Engineer: The target is an HTH hxlR-type domain-containing protein from bacteria.

Target sequence: MILSPYRRIWLFLRPINYRMRMYEYKIPPIDLDCGVTITQYVMGAKWKPYLINCMTKGIHRPVEFQRVIKGATRRVLVQQLGELESVGIVRRVVHDTVPMKTEYFLTELGESLVPIIRMMDAWGNEHRGMFDEMGNIRAADTE

Starting binder sequence: PLSENLEEALDNLVLYEVALGYAIQAAEAGNERFYRQFVRLMREKAREIARALRQEAERQRRARQ

This is the structural model for those sequences.
Amino acid sequence: MILSPYRRIWLFLRPINYRMRMYEYKIPPIDLDCGVTITQYVMGAKWKPYLINCMTKGIHRPVEFQRVIKGATRRVLVQQLGELESVGIVRRVVHDTVPMKTEYFLTELGESLVPIIRMMDAWGNEHRGMFDEMGNIRAADTE
Amino acid sequence: PLSENLEEALDNLVLYEVALGYAIQAAEAGNERFYRQFVRLMREKAREIARALRQEAERQRRARQ
């Protein structure tokens, strides 16, 4: 029941005006016949897989995310957490404390992505050397 | 450096802007149910901003005593 409104948000985000614009930034149409496209829409931003992985490790607070995810600003991380909340992958808990504290947790739907995240991690670890040898790591490594 | 209360207020401003973006998309698509849901989310984030700012004001008042 609660998940139903979030699936309707996903349908809402499809482009509805195909007549036209030559130089507008375009969001590709979502291919409903391909599940990879749906998964990419849900978690396919720069930090979203990283944020999900952090939550499996007991990291739940914005300051903690910022500490472990180098190169990301707090504003960008919170924006992506808000997007994950909007599609039902995370839930936000605001504690009634002084000072005020906020934590993010995976929902049941969010937990179902964890095996996918672990496969992404395993593939990356297995092939790490190939990409290091190709020089895909930029100036940040030489600093 | 910002206090934790101010950081929380800024976080909720970001979340307010995210919800606003989705509410605009819902309105453009004529989806009144999602529009109302995201407007409720915007109001929630605004209340949390006010709460965080109240806590900051109290923190600053106590620091003067």
């Amino acid at each position: 029941m609660i998940l139903s409104p979030y699936r309707r948000i996903w349908l809402f985000l499809r482009p509805i005006n195909y007549r036209m614009r030559m130089y507008e930034y375009k969001i590709p149409p979502i291919d409903l016949d391909c599940g990879v496209t749906i998964t990419q829409y849900v978690m396919g931003a720069k930090w979203k897989p990283y944020l999900i992985n952090c939550m499996t490790k007991g990291i739940h607070r914005p300051v903690e995310f910022q500490r472990v995810i180098k190169g990301a600003t707090r504003r960008v991380l919170v924006q992506q957490l808000g997007e994950l909340e909007s599609v039902g992958i995370v839930r936000r808990v605001v504690h009634d404390t002084v000072p005020m504290k906020t934590e993010y947790f995976l929902t049941e739907l969010g937990e179902s992505l964890v095996p996918i995240i672990r496969m992404m991690d395993a593939w990356g670890n297995e092939h790490r050397g190939m990409f290091d040898e190709m020089g895909n790591i930029r100036a940040a490594d030489t600093e | 450096p910002l206090s934790e209360n101010l950081e929380e207020a800024l976080d909720n401003l970001v979340l307010y802007e995210v919800a606003l973006g989705y509410a605009i998309q819902a309105a453009e698509a004529g989806n009144e149910r999602f529009y109302r849901q995201f407007v409720r989310l915007m109001r929630e984030k605004a209340r949390e901003i006010a709460r965080a700012l109240r806590q900051e004001a109290e923190r600053q008042r106590r620091a003067r005593q």

Analyst: None of these binders has been made or assayed, so all structures and binding effects are predictions.

Engineer: The first candidate pairs N5I with Y22I in the binder's first helix. Asn5 only grazes the target's Pro99 and Met100, while Tyr22 rests against its Ser86. What happens?

Analyst: Predicted binding is much weaker, and the starting sequence remains the working design. No reliable bound arrangement emerges. Isoleucine may lack the reach of the tyrosine ring, but either replacement could be responsible.

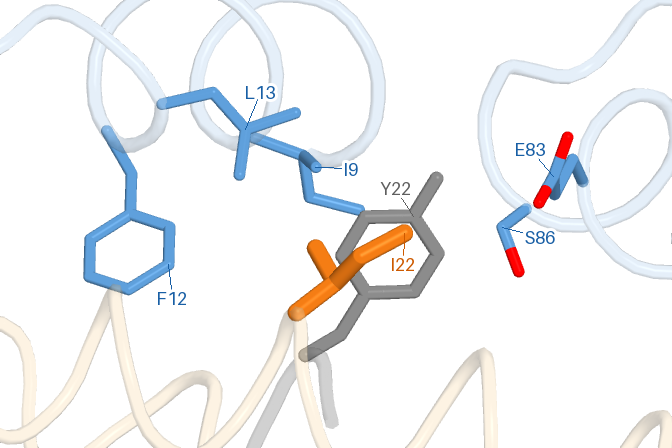
Y22I is overlaid on the earlier pose, with the old side chain gray, the new one orange, and target residues including Phe12, Glu83 and Ser86 blue. The close-ups each come from a single predicted structure, whose polar contacts are dashed; the text follows the consensus of the predictions, so the two can differ.

Engineer: Glu7, also in the first helix, lies against the target's Arg74. What does E7R do?

Analyst: It is predicted to be very damaging, so Glu7 stays. The binder cannot be placed with confidence. A likely cause is the charge reversal, which puts a positive side chain beside a positive target residue.

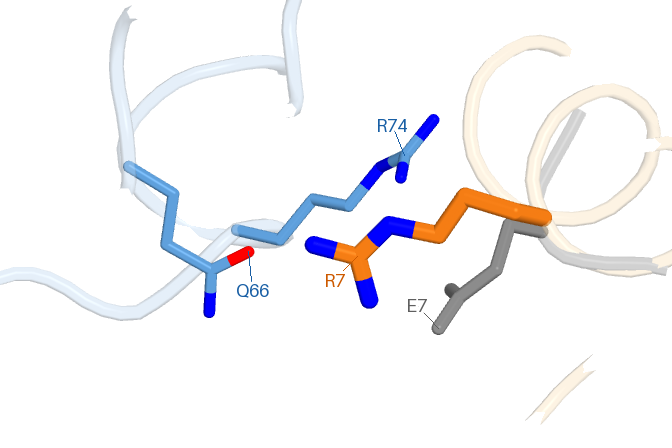
E7R is laid onto the earlier pose beside target Gln66 and Arg74.

Engineer: Further along that helix, Val14 touches the target's Val78 and Gln79. How about V14I?

Analyst: Predicted binding is stronger, and this becomes the working design. Ile14 keeps both contacts and also reaches the target's Arg75. Its extra carbon probably fills a little more space along the target helix while preserving valine's branched shape.

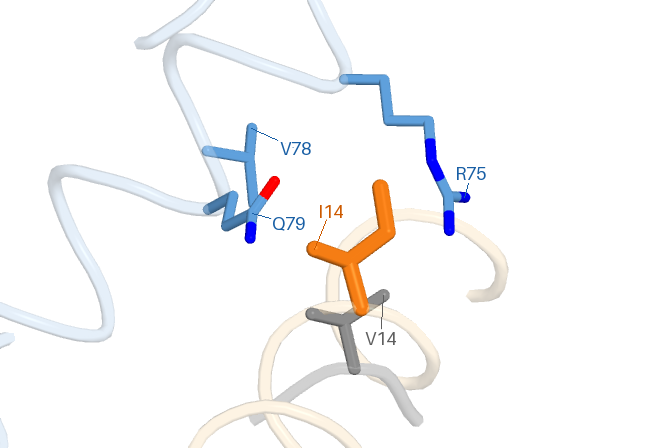
V14I is shown with target Arg75, Val78 and Gln79.

Engineer: With Ile14 now against the target's Arg75, Val78 and Gln79, what follows from I14Y?

Analyst: Far weaker predicted binding, so Ile14 is kept. There is no dependable pose to inspect, but a long, rigid aromatic side chain may be too bulky where the two helices meet.

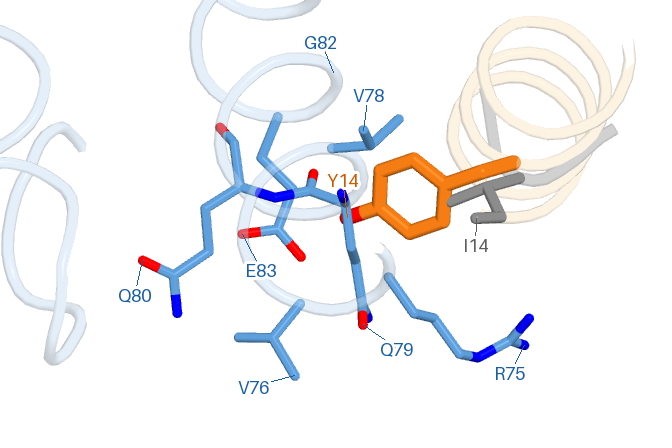
I14Y is overlaid on the earlier pose among target residues including Arg75, Val78, Gln79 and Gly82.

Engineer: In the second helix, Gln55 hydrogen-bonds to the backbone of the target's Thr97 and Met100 and leans on its Val98 and Met100. How does Q55Y fare?

Analyst: It is predicted to be tolerated, with no clear gain, and the working design keeps Gln55. The pose shifts, and Tyr55 hydrogen-bonds to the target's Asp96 while still touching Val98 and Met100. One way of holding this loop seems to substitute for another.

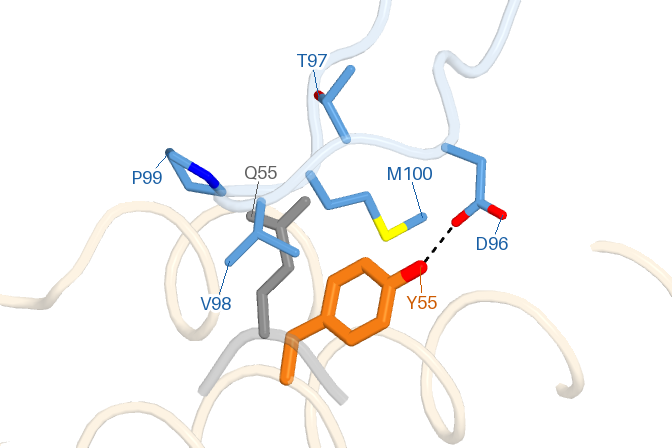
Q55Y appears beside the target stretch from Asp96 to Met100.

Engineer: Glu17, in the first helix, has no consistent contact with the target. What about E17L?

Analyst: Predicted binding is much weaker, and the replacement is dropped. No trustworthy complex emerges, and the contacts do not explain why. Glu17 might support the binder's own fold or its overall charge balance with the target.

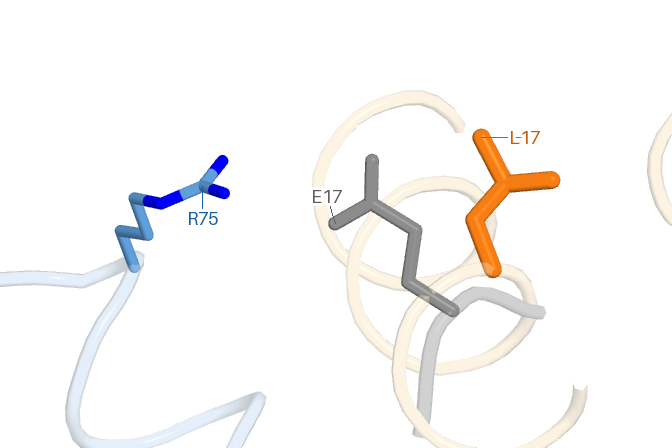
E17L is placed on the earlier pose near target Arg75.

Engineer: Ala52, in the second helix, just brushes the target's Met100. What is the effect of A52Y?

Analyst: It is predicted to be damaging, so alanine stays. The binder's placement becomes uncertain. Possibly a small side chain is needed to leave room for the target loop.

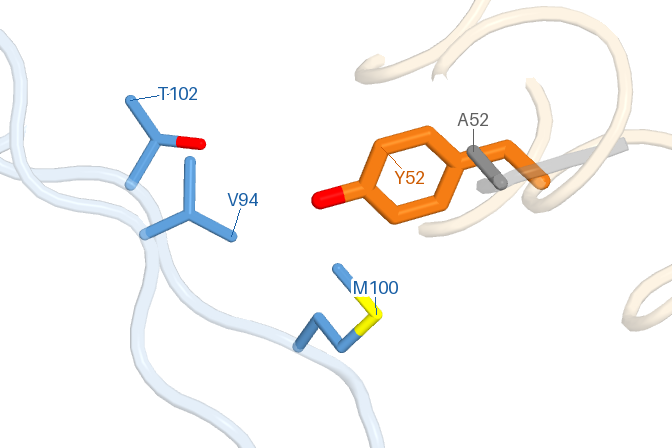
A52Y is shown with target Val94, Met100 and Thr102.

Engineer: The next candidate combines I14V and Y22G. Ile14 meets the target's Arg75, Val78 and Gln79, and Tyr22 now lies across its Glu83, Ser86 and Val87. How does it compare?

Analyst: Predicted binding is far weaker, leaving the working design unchanged. No bound geometry is convincing. Returning to valine gives up the earlier gain, but the size of the drop suggests that Y22G also costs something. Glycine removes the whole ring and tends to destabilize helices.

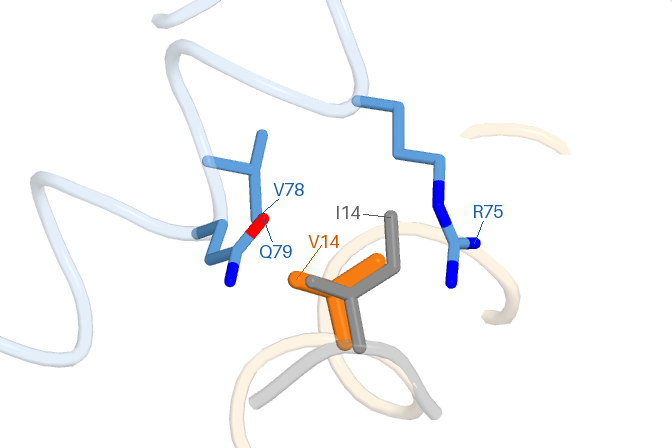
I14V is overlaid on the earlier pose with target Arg75, Val78 and Gln79.

Engineer: What about N5Q with D11A, both in the first helix? Asn5 skims the target's Pro99 and Met100, while Asp11 forms a salt bridge with its Arg74 and touches its Val78.

Analyst: The pair is predicted to be severely damaging and is not kept. The pose is unresolved. Since alanine cannot form a salt bridge, losing the link to Arg74 is the likelier cause, although N5Q cannot be excluded.

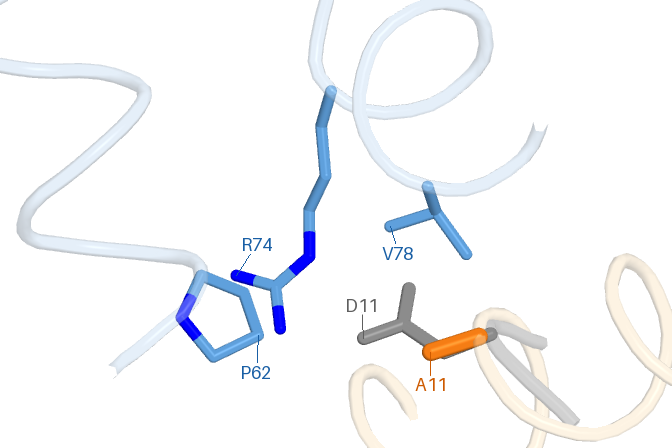
D11A is laid onto the earlier pose near target Pro62, Arg74 and Val78.

Engineer: In the second helix, Glu48 sits against the target's Val94 and Met100, and Arg51 forms a salt bridge with its Asp96. What do E48H and R51L do together?

Analyst: Predicted binding is much stronger, and both enter the working design. His48 keeps the Val94 and Met100 contacts and adds a hydrogen bond to the target's Arg92. Leu51 gives up the salt bridge and settles against Met100. This partly nonpolar patch may prefer less charged partners, though the gain cannot be assigned to either replacement alone.

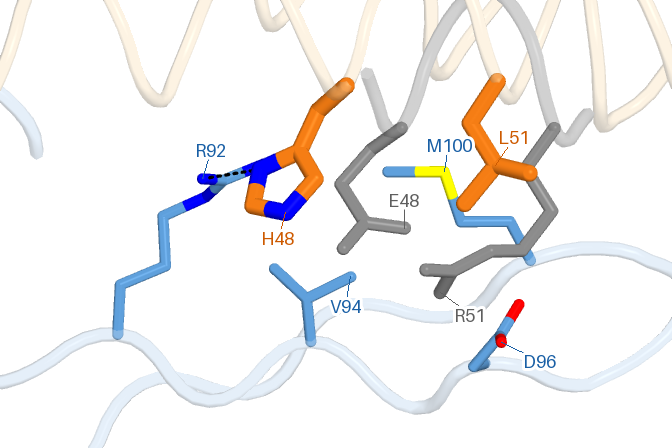
E48H and R51L are shown with target Arg92, Val94, Asp96 and Met100.

Engineer: Earlier in that helix, Phe38 rests on the target's Ser86. How does F38Q turn out?

Analyst: It is predicted to be advantageous and is carried forward. Gln38 still lies against Ser86 and now hydrogen-bonds to both its side chain and its backbone. An amide probably suits this polar spot because it can satisfy groups that a phenyl ring only covers.

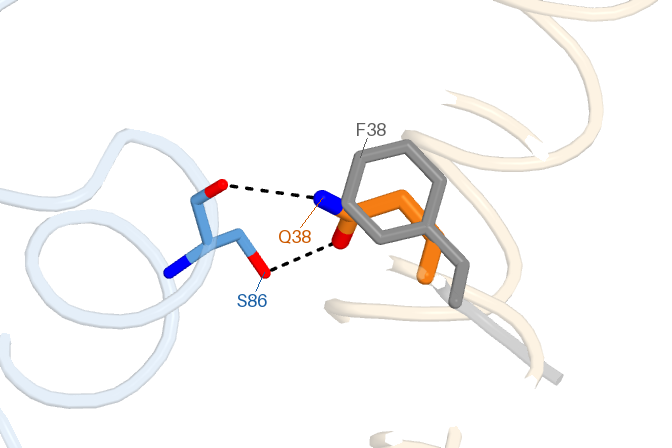
F38Q appears next to target Ser86.

Engineer: Gly21, in the first helix, makes only glancing contact with the target's Tyr23. What does G21Q change?

Analyst: Predicted binding is about the same, so Gly21 stays. Gln21 finds no steady partner on the target, which suggests that there is room for a side chain but little for this one to hold.

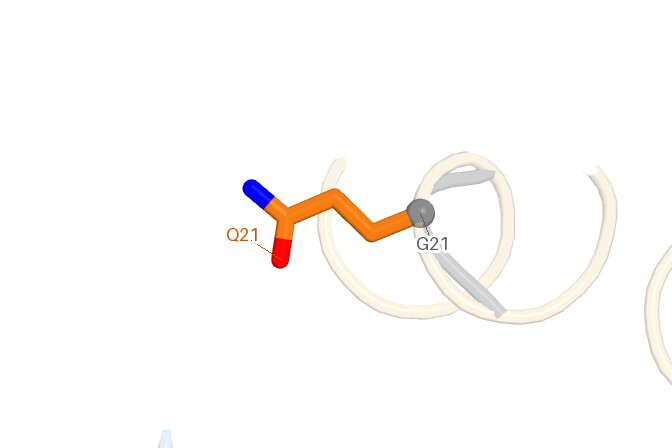
G21Q is shown with the old binder laid onto the new pose and no target residue close enough to draw.

Engineer: And G21R, replacing that same glycine near the target's Tyr23?

Analyst: It too is predicted to be tolerated, without displacing the working design. Arg21 forms a salt bridge with the target's Glu83, and the pose shifts. The cost of desolvating the charges and restraining a flexible side chain may cancel the attraction.

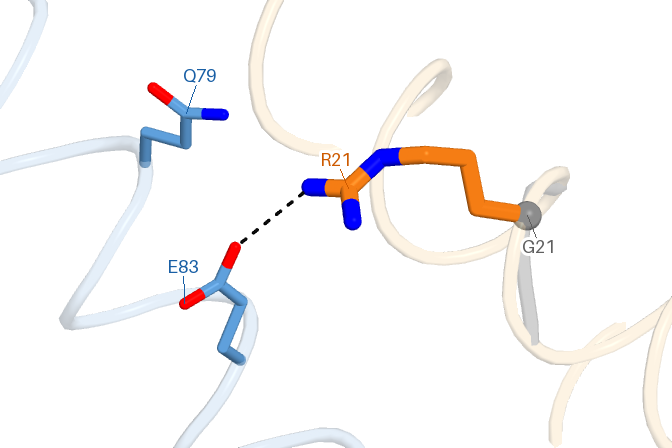
G21R is shown with target Gln79 and Glu83, the old binder overlaid on the new pose.

Engineer: Another candidate carries E7Q and H48E. Glu7 both touches the target's Arg74 and forms a salt bridge with it. His48 hydrogen-bonds to the target's Arg92 and contacts its Val94 and Met100. What is the result?

Analyst: Weaker predicted binding, so neither is adopted. Gln7 still touches Arg74 but loses the salt bridge, while Glu48 keeps its packing and gains a salt bridge to Arg92. The new charge pair may not make up for the lost one, or glutamate may sit less comfortably beside the nonpolar residues. This candidate cannot separate the two.

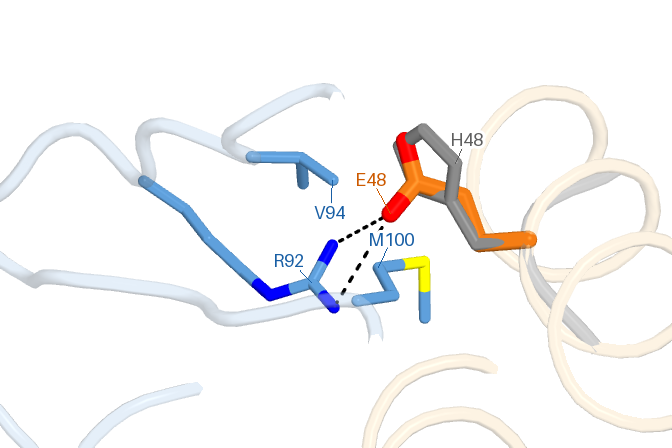
H48E is shown with target Arg92, Val94 and Met100, the old binder laid onto the new pose.

Engineer: What if E7S comes with L15F? Glu7 pairs with the target's Arg74, and Leu15, two turns along the helix, lies against the target's Val78 and Arg92.

Analyst: That combination is predicted to be highly damaging and is set aside. Ser7 hardly reaches Arg74. Phe15 keeps leucine's contacts and adds the target's Leu81, Gly82 and Tyr104. Nearby, binder Glu8 gains a salt bridge to Arg92, but binder Lys45 and His48 lose their packing against Arg92 and Met100, respectively. The missing charge at position 7, crowding by the ring, or both may outweigh the added contacts.

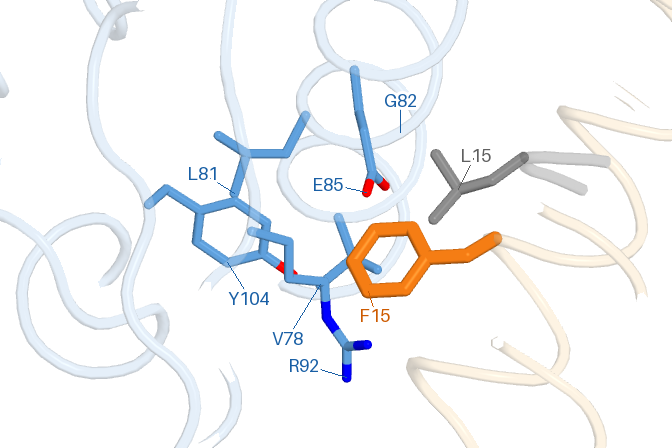
L15F is shown among target Val78, Leu81, Gly82, Glu85, Arg92 and Tyr104.

Engineer: A19T and L41H change one residue in each helix. Ala19 lightly touches the target's Ser86, and Leu41 leans on its Glu85. How do they fare?

Analyst: Predicted binding is weaker, and the working design stands. Thr19 still only grazes Ser86, and His41 makes little contact with Glu85. Binder Phe34 gains packing against Ser86 and binder Glu44 is no longer close to the like-charged Glu85, but binder Gln38 loses its hydrogen bond to the Ser86 backbone. That loss and the looser fit at position 41 may explain the decline, with neither replacement singled out.

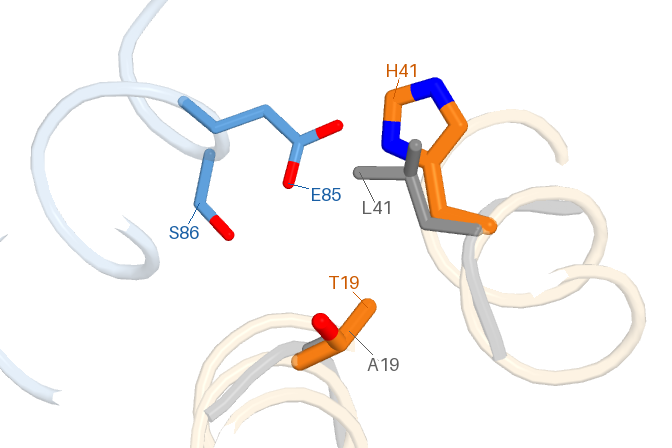
L41H and A19T appear with target Glu85 and Ser86, the old binder overlaid on the new pose.

Engineer: In the working design, Phe34 of the second helix scarcely meets the target's Ser86. What about F34E?

Analyst: The replacement is predicted to be damaging, so Phe34 remains. Glu34 has the same faint contact, and some distance away binder Glu8 stops touching the target's Met100. The local contacts offer no clear explanation.

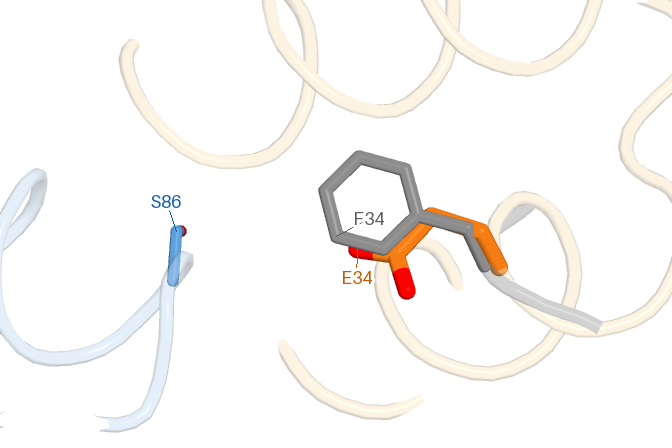
F34E is shown near target Ser86, with the old binder laid onto the new pose.

Engineer: Toward opposite ends of the first helix, Glu4 touches the target's Pro99 and Gln25 has no regular target partner. What happens with E4D and Q25F?

Analyst: Predicted binding is essentially unchanged, and neither is carried forward. Asp4 keeps the Pro99 contact, while Phe25 reaches the target's Arg14 and Pro15. That peripheral packing may be worth little, or the two replacements may offset each other.

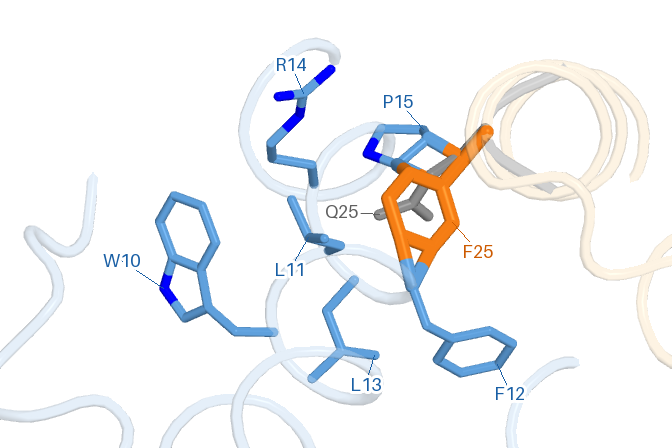
Q25F appears beside the target stretch from Trp10 to Pro15, with the old binder overlaid on the new pose.

Engineer: How about I14T, where isoleucine contacts the target's Arg75, Val78 and Gln79?

Analyst: It is predicted to be tolerated, with no clear advantage, so Ile14 stays. Thr14 keeps the packing against Val78 and Gln79 and hydrogen-bonds to Arg75. Threonine is about the size of valine, so engaging Arg75 with a compact side chain may matter more than hydrophobic bulk.

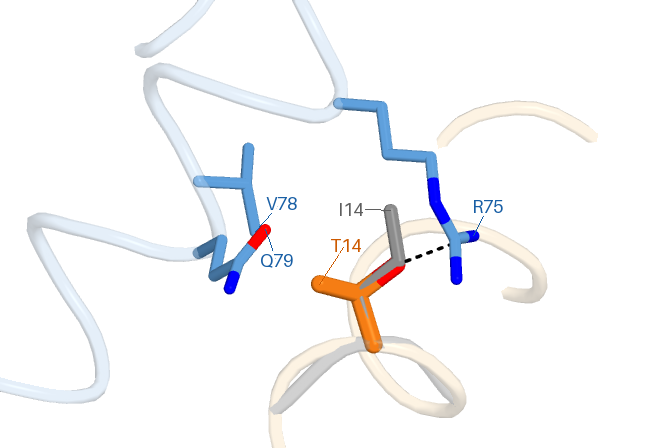
I14T is shown with target Arg75, Val78 and Gln79, the old binder laid onto the new pose.

Engineer: Which design comes out best overall?

Analyst: The one carrying V14I, F38Q, E48H and R51L. Its predicted binding is much stronger than that of the starting binder, and its interface is modelled with confidence.

Final binder sequence: PLSENLEEALDNLILYEVALGYAIQAAEAGNERFYRQQVRLMREKARHIALALRQEAERQRRARQ

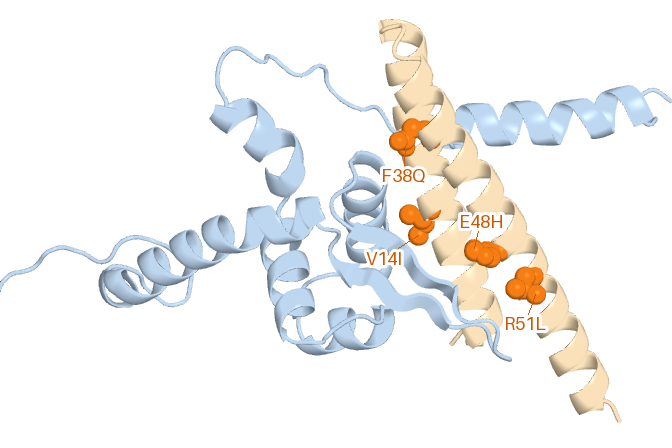
The whole final complex shows the target in pale blue and the binder in pale orange, with side chains that differ from the start as orange spheres.

Engineer: So what does this target want from a binder?

Analyst: On the first helix, the predictions favor acidic residues at 7 and 11 facing the target's Arg74, and a compact residue at 14 that engages its Arg75, either isoleucine or threonine. Binder Leu15, Val18 and Tyr22 continue the packing along the target helix, while binder Glu8 and Asn12 hydrogen-bond to the target's Thr102 and Arg92, respectively.

On the second helix, they favor an amide at 38 for the target's Ser86, and histidine at 48 together with leucine at 51 for the patch around its Arg92, Val94 and Met100. Binder Leu41 and Lys45 meet the target's Glu85, and either glutamine or tyrosine at 55 can hold the target loop.

They argue against arginine at 7, tyrosine at 14 or 52, leucine at 17 and glutamate at 34. Removing the charge at 11 or the ring at 22, enlarging Leu15 and putting histidine at 41 also look risky, though that evidence comes from paired replacements. New contacts from positions 21 and 25 bring no clear predicted gain.